# Fitting a Minibinder to the Helices of BatC

How does a small protein grip a surface where oily and polar groups lie side by side? On the BatC protein from Bacteroides, aromatic and aliphatic side chains share a largely helical site with amides and charges. A binder must cover nonpolar surface while compensating polar groups for the water they lose.

Target sequence: MYISSCKYILSAILLIFTINVAAQKAERDYIRKGNRLFNDSTFVEAEVNYRKALEVNPKSTVSMYNLGNTLSQQQKFKEAMEQYVAASNIEKDKPNKLIFTTIWECFFRRLKIMLKR

Starting 68-residue minibinder: SDDDDAEERREAVRLLAREMKLLREEIAAAIRRRAADDGDPDLADGLNPPEGDLFAGMTEEDAEEVLS

The predicted pose of the binder on its target:
């Protein structure tokens, strides 16, 4: 009887939804902790939390951008550039994409001026 | 000469820093406006606003590393 099969399909849909909600909450919690640490200028610990958010959601452009700012504060400029570029390539929200693109373009222009290339 | 080139580069960096300051302020304002619209004025889980010159203290060695 298809009624029993529908029950299993509905249960699978609910499970997938619950897993996605839990993953979104975990990502947001790591971002919140990272932001608190960033605001306190505790950049090494902020970095750890943003990287954990990226483990939960590898496409988290918010975490990439926040990580980029955190790496810049630690003067790890190569890694920061990599995060800004990655965020700009993935981001679909036009205002956010403009922010990420503007930062890495200004950074790259500064590099060219410094090295006169 | 090398001295003229170095002065030209320093002047270009100063002009870019002024432009970057204005862009940074505009970006931070945009981030805070969106956080207020979303009901999260503390930016609890959103984009952290840029503070200071993100590239302050970057040396030519740092720049070479980025391009490598």
């Amino acid at each position: 009887m298809y009624i029993s099969s529908c029950k299993y399909i509905l249960s699978a849909i609910l499970l997938i939804f619950t897993i996605n909600v839990a993953a979104q909450k975990a990502e947001r919690d790591y971002i919140r902790k990272g932001n608190r640490l960033f605001n306190d200028s505790t950049f090494v610990e902020a970095e750890v939390n943003y990287r954990k958010a990226l483990e939960v959601n590898p496409k988290s452009t918010v975490s990439m951008y926040n990580l980029g700012n955190t790496l810049s504060q630690q003067q790890k400029f190569k890694e920061a550039m990599e995060q800004y570029v990655a965020a700009s390539n993935i981001e679909k929200d036009k205002p956010n994409k403009l922010i990420f693109t503007t930062i890495w373009e200004c950074f790259f222009r500064r590099l060219k001026i410094m090295l006169k290339r | 000469s090398d001295d003229d080139d170095a002065e030209e580069r320093r002047e270009a960096v100063r002009l870019l820093a002024r432009e970057m300051k204005l862009l940074r302020e505009e970006i931070a304002a945009a981030i805070r406006r969106r956080a207020a619209d979303d009901g999260d004025p503390d930016l609890a889980d959103g984009l952290n606003p840029p503070e200071g010159d993100l590239f302050a203290g970057m040396t030519e060695e740092d720049a070479e590393e980025v391009l490598s």

All structures and binding changes here are computed by a model, not measured. Each trial makes one substitution in the binder and is compared with the running best, initially the starting design.

## Glu65Val

Glu65, in the binder's third helix, only grazes target Lys78. What happens when valine replaces it?

Predicted affinity is essentially unchanged, and Glu65 stays. Valine rests against Lys78, while binder Asn48 loses its hydrogen bond to target Asn69. The glutamate's charge apparently contributes little.

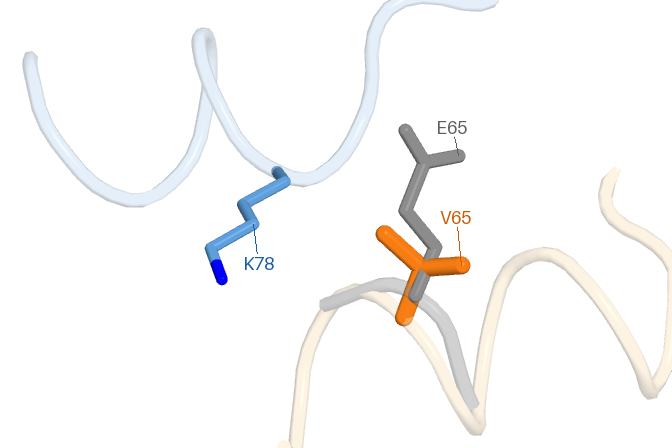
Glu65Val beside target Lys78, with the old side chain gray, the new one orange and target residues blue. Throughout, dashed lines are the polar contacts of just the one model drawn; only those that persist from model to model count as bonds in the text.

## Leu54Val

Binder Leu54 sits in a loop and contacts target Ser72 and Ile103. How does the shorter valine compare?

The variant is expected to be a weaker binder and is set aside. Valine only skims target Asn69, Ser72, Phe77 and Tyr84, and binder Glu51 loses its backbone hydrogen bond to target Gln73. Valine probably lacks the reach this position needs.

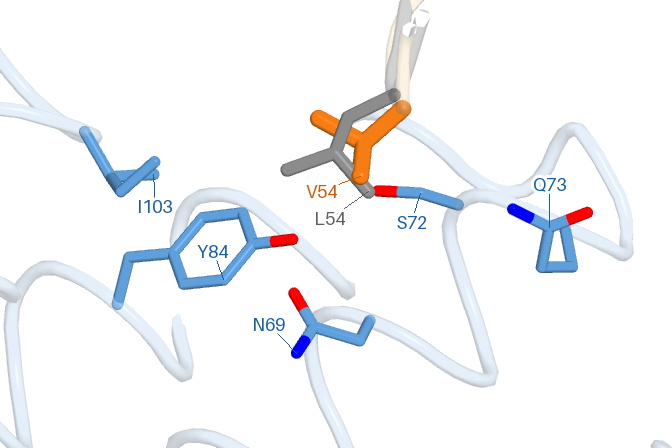
Leu54Val with target Asn69, Ser72, Gln73, Tyr84 and Ile103.

## Ser68Gln

Ser68 ends the binder chain and hydrogen-bonds through its backbone to target Lys78. What does glutamine do here?

Predicted binding holds steady, so serine remains. Glutamine makes only glancing contact with Lys78, which suggests that the hydrogen bond is dispensable.

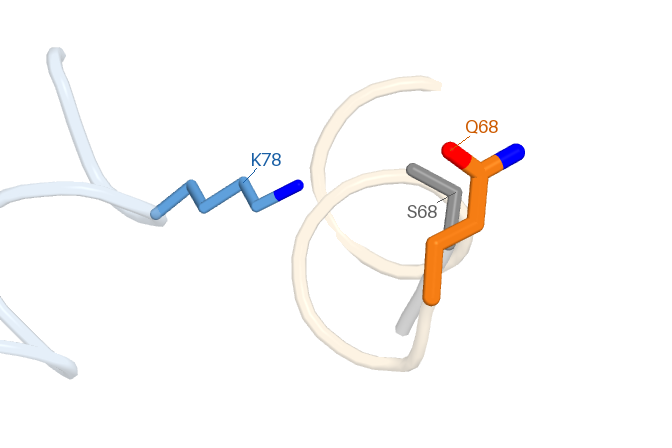
Ser68Gln near target Lys78.

## Glu65Leu

Binder Glu65 still lies at the fringe of target Lys78. How does leucine fare in its place?

No real change in affinity is predicted, and the substitution is dropped. Leucine merely brushes the lysine, so its hydrophobic bulk seems to find little to cover.

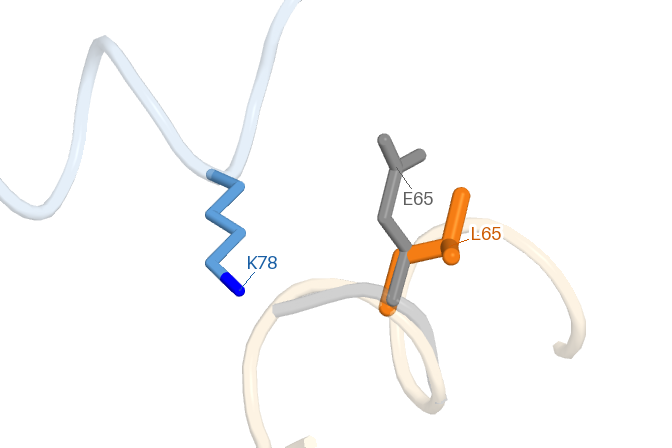
Glu65Leu near target Lys78.

## Asp5Trp

Asp5, early in the binder's first helix, makes faint contact with target Lys116. What follows from installing tryptophan?

The substitution is predicted to impair binding and is discarded. The ring lies against target Lys116 and Arg117, but binder Asp45 loses contact with target Ile31, and binder Leu54 with target Ser72. Those losses, or the removal of an acid near a basic tail, may outweigh the new packing.

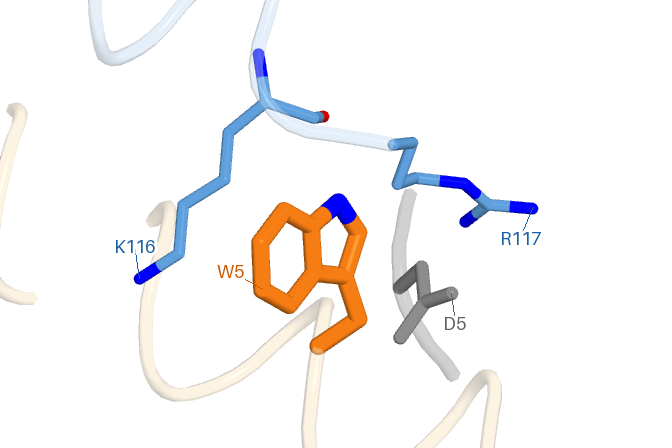
Asp5Trp with target Lys116 and Arg117.

## Ser68Gly

The binder's terminal Ser68 has its backbone hydrogen bond to target Lys78. What if it becomes glycine?

Predicted affinity decreases, so the starting design remains the running best. Glycine keeps no lasting contact with BatC. Since glutamine gives up the same hydrogen bond harmlessly, glycine's flexibility is a likelier cause, perhaps loosening the end of the third helix.

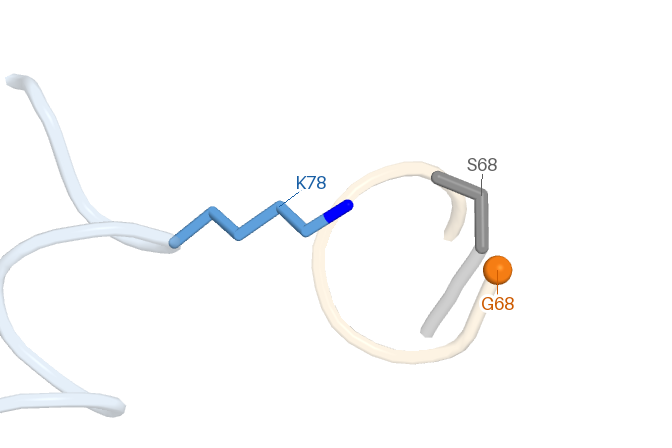
Ser68Gly near target Lys78.

## Ala30Ser

Ala30, in the binder's first helix, has no persistent partner on BatC. What does adding a hydroxyl do?

Predicted affinity increases greatly, and this variant becomes the running best. Ser30 hydrogen-bonds to target Asn96, which binder Arg34 releases. Along the same helix, Arg9 gains contact with target Ile113, and Leu16 and Glu19 with target Cys106. A short polar group may help seat the whole helix, although the exchanged hydrogen bond alone hardly explains so large a gain.

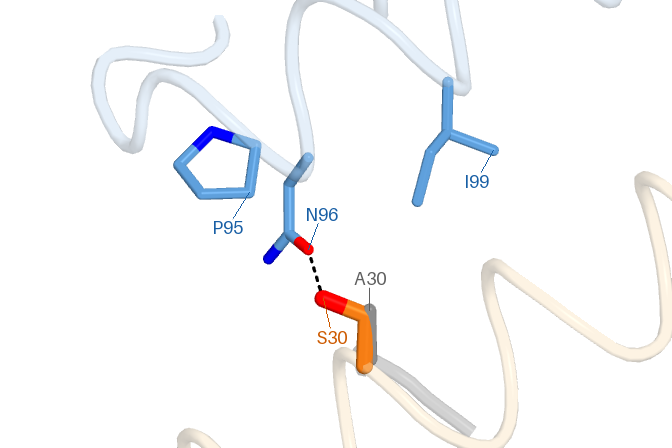
Ala30Ser with target Pro95, Asn96 and Ile99, the old binder superimposed on the new pose.

## Glu19Leu

Glu19, midway along the binder's first helix, touches target Cys106 and forms a salt bridge with target Arg109. How does leucine change matters?

It is predicted to stabilize the complex and joins Ser30 in the running best. The binder settles into a different pose, with Leu19 against target Trp104 and Phe107. Binder Asp5 and Glu8 reach target Arg117, while earlier contacts with target Cys106 and Ile113 are lost. Burying a carboxylate is costly, so removing the charge plausibly lets the helix lie on this aromatic patch.

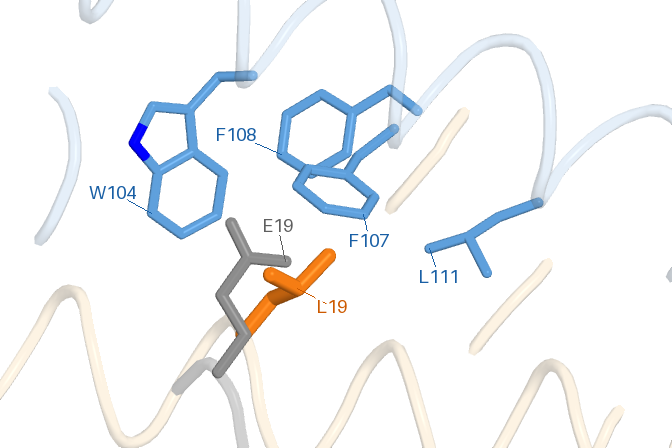
Glu19Leu with target Trp104, Phe107, Phe108 and Leu111, the old binder superimposed on the new pose.

## Glu65Asp

Binder Glu65 now lies against target Lys78 and hydrogen-bonds to it through the backbone. What is the effect of a shorter acid?

Aspartate is expected to bind about equally well and is not adopted. Both interactions survive, as might be expected when the hydrogen bond uses the main chain.

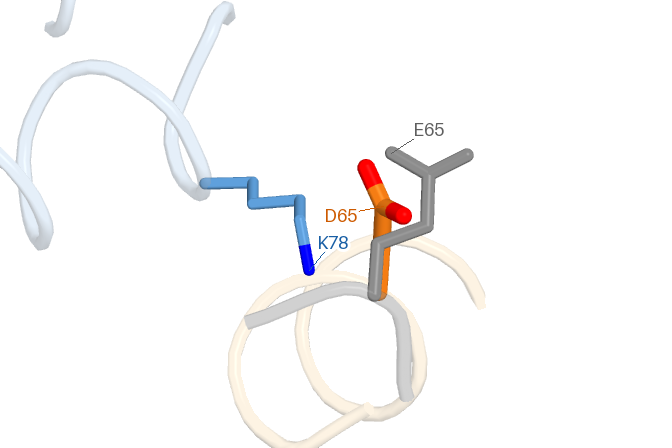
Glu65Asp beside target Lys78.

## Leu67Val

In the binder's third helix, Leu67 nestles against target Phe108, Leu111 and Lys112, with a backbone hydrogen bond to that lysine. How does valine perform?

The model predicts similar affinity, and leucine is kept. Valine retains the packing partners, though the hydrogen bond disappears, as does the one from binder Ser68 to target Lys78. A smaller nonpolar group seems sufficient for this patch.

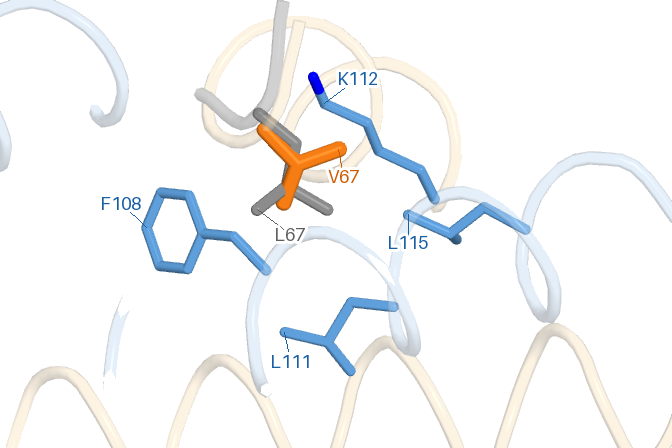
Leu67Val with target Phe108, Leu111, Lys112 and Leu115.

## Leu54Gln

In the current pose, the binder's loop residue Leu54 meets target Asn69, Ser72 and Gln73. What happens with glutamine?

Predicted affinity stays level, and the running best stands. Gln54 hydrogen-bonds to target Ser72 and Tyr84, while binder Arg24 loses its bond to target Tyr65. These polar surroundings appear to accept an amide with roughly leucine's reach.

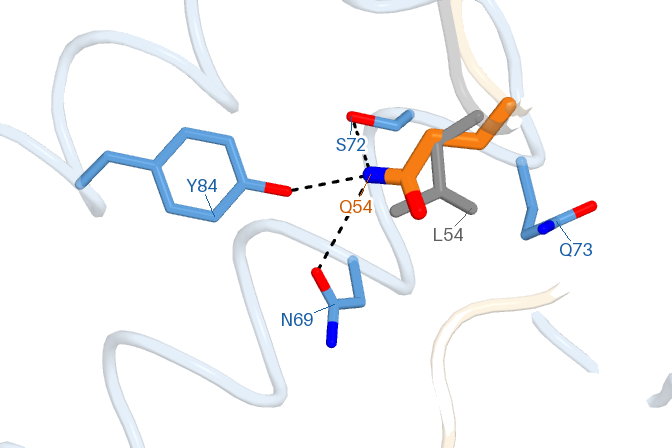
Leu54Gln with target Asn69, Ser72, Gln73 and Tyr84.

## Ile31Lys

The binder's Ile31, in the first helix, fits against target Thr61, Val62 and Glu91. What does lysine bring to this spot?

It is expected to reduce affinity sharply and is rejected. Lys31 finds no stable partner, despite the acid that isoleucine touched. The binder repositions, and its Asp5 and Glu8 lose contact with target Arg117. Most likely this site needs compact nonpolar packing and cannot repay the cost of stripping water from a charge.

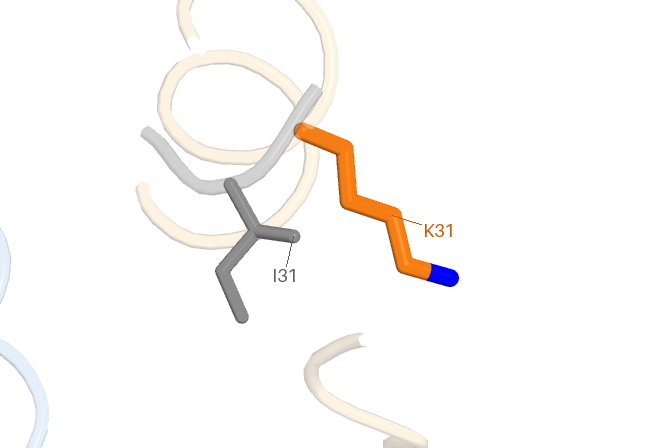
Ile31Lys, with the old binder superimposed on the new pose and no target residue close enough to draw.

## Gly46Lys

Gly46, in the binder's second helix, makes backbone hydrogen bonds to target Asn35 and Asn66. How does the interface respond to lysine here?

Predicted binding is about the same, so glycine stays. Lysine preserves those bonds and adds contact with the target's Ile31. The main chain seems to do the work, with room to spare for a side chain.

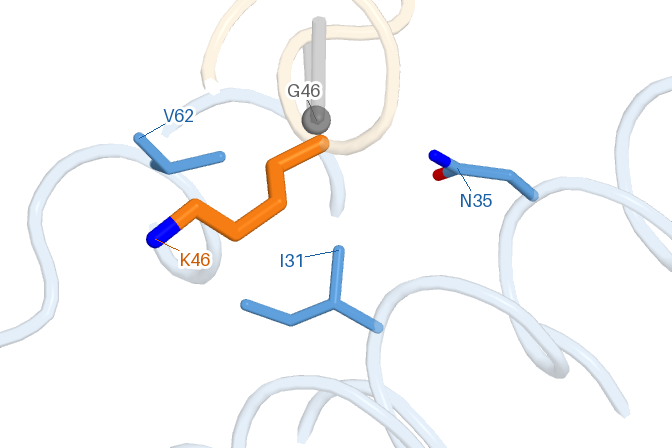
Gly46Lys with target Ile31, Asn35 and Val62.

## Asn48Lys

The binder's loop residue Asn48 touches target Phe38 and hydrogen-bonds to target Tyr50, Asn66 and Asn69. What comes of swapping it for lysine?

The complex is predicted to be similarly stable, and asparagine is retained. Lys48 still touches Phe38, hydrogen-bonds to target Asn39, and binds Asn66 and Asn69 through its backbone. This amide-rich region apparently offers alternative partners that make up for the lost bond to Tyr50.

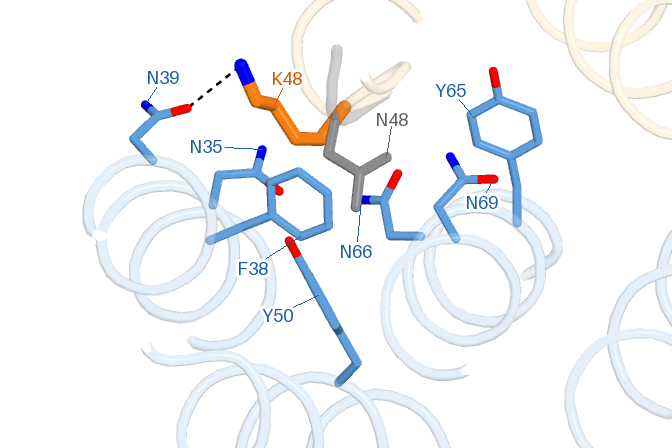
Asn48Lys with target Asn35, Phe38, Asn39, Tyr50, Asn66 and Asn69.

## Leu19Ser

Leu19, in the binder's first helix, leans on target Trp104 and Phe107. How does the small, polar serine compare?

Little difference in affinity is predicted, and leucine remains. Serine touches both rings, although binder Leu23 loses contact with Trp104. The earlier gain at position 19 therefore probably owes more to removing glutamate than to adding hydrophobic bulk.

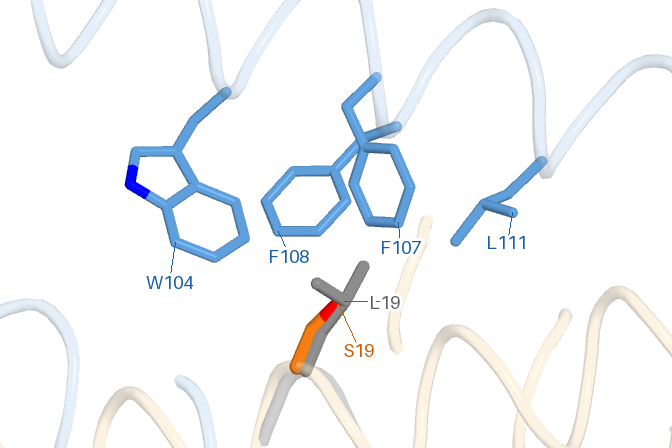
Leu19Ser with target Trp104, Phe107, Phe108 and Leu111.

## Leu54Glu

Binder Leu54 still adjoins target Asn69, Ser72 and Gln73. What does a negative charge do in this loop?

Predicted affinity scarcely moves, and the substitution is not kept. Glutamate contacts Ser72 and Gln73, while binder Phe55 loses target Tyr84. With leucine, glutamine and glutamate all comparable, reach seems to matter more than polarity, though the shorter valine was tried only in the earlier pose.

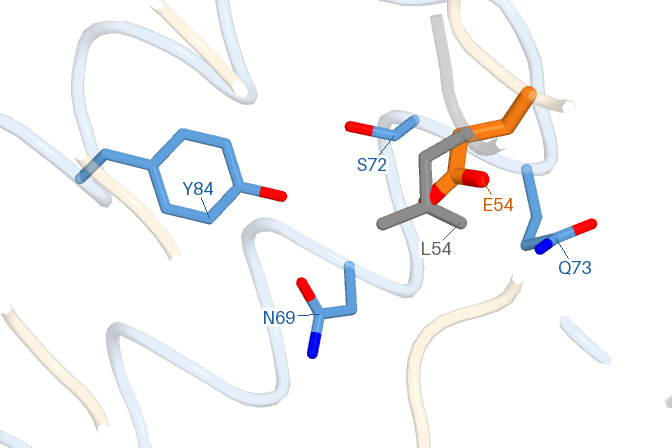
Leu54Glu with target Asn69, Ser72, Gln73 and Tyr84.

## Ala12Lys

Ala12, in the binder's first helix, sits against target Met114 and Leu115. What results from extending it to lysine?

The variant is expected to be neither stronger nor weaker, so alanine stays. Lys12 keeps both contacts and hydrogen-bonds to the Met114 backbone, but binder Asp5 and Glu8 part from target Arg117. The gain and losses may cancel.

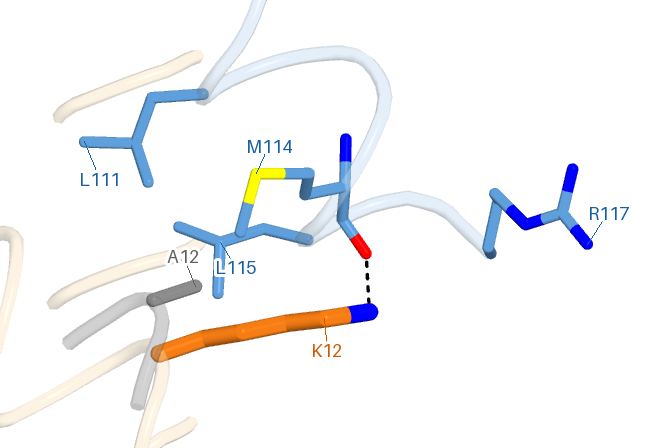
Ala12Lys with target Leu111, Met114, Leu115 and Arg117.

## Leu43Phe

Leu43, in the binder's second helix, contacts target Val62. How does an aromatic ring fare there?

Binding is predicted to be much as before, leaving the running best unchanged. Phenylalanine also rests on Val62, and binder Arg33 gains a salt bridge to target Asp93. Either nonpolar side chain seems to cover the valine adequately.

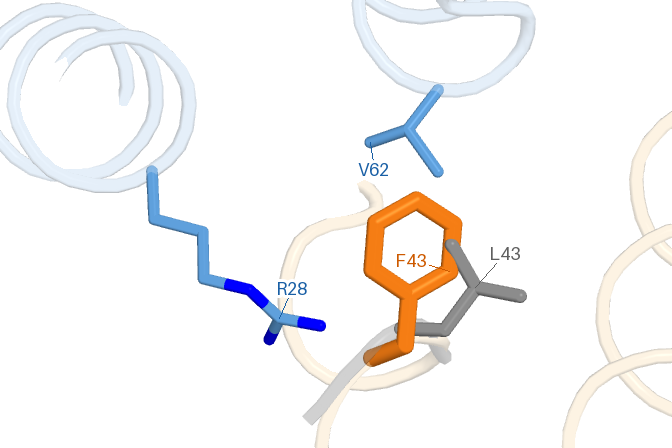
Leu43Phe with target Arg28 and Val62.

## The resulting design

The best design overall carries Ala30Ser and Glu19Leu. It is expected to be a much stronger binder than the starting design, and its interface is modelled with confidence.

Its sequence: SDDDDAEERREAVRLLARLMKLLREEIAASIRRRAADDGDPDLADGLNPPEGDLFAGMTEEDAEEVLS

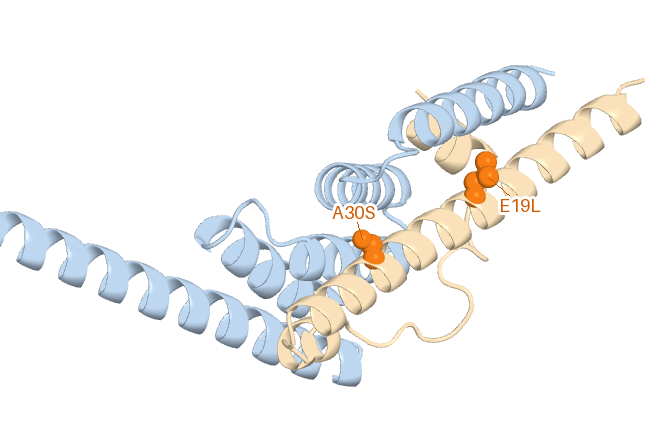
The final complex, with BatC pale blue, the binder pale orange and the side chains that differ from the start as orange spheres.

## What does BatC want from a binder?

The predictions favor a first helix that lays nonpolar side chains along the target. Binder Leu15 and Leu16 meet target Leu111, Leu23 meets Met81, Tyr84 and Trp104, and Ile27 meets Tyr65 and Tyr84, though none of these binder positions was varied. The clearest preferences are for isoleucine over lysine at binder position 31, beside target Thr61 and Val62, and an uncharged residue at 19, facing target Trp104 and Phe107. Serine is favored over alanine at 30, where it ends up hydrogen-bonding to target Glu91, also the salt-bridge partner of binder Arg34.

Beyond that helix, the model favors backbone hydrogen bonds from binder positions 46 and 48 to the target's asparagines, a side chain of about leucine's reach at 54, and a nonpolar one at 67 against target Phe108 and Leu111. Binder positions 12, 43 and 65 tolerate the alternatives tried, and extra contacts there bring no clear predicted gain.

The predictions argue above all against lysine at binder position 31 and against glutamate at 19. In the starting pose, they also disfavor valine at 54, tryptophan at 5 and glycine at 68.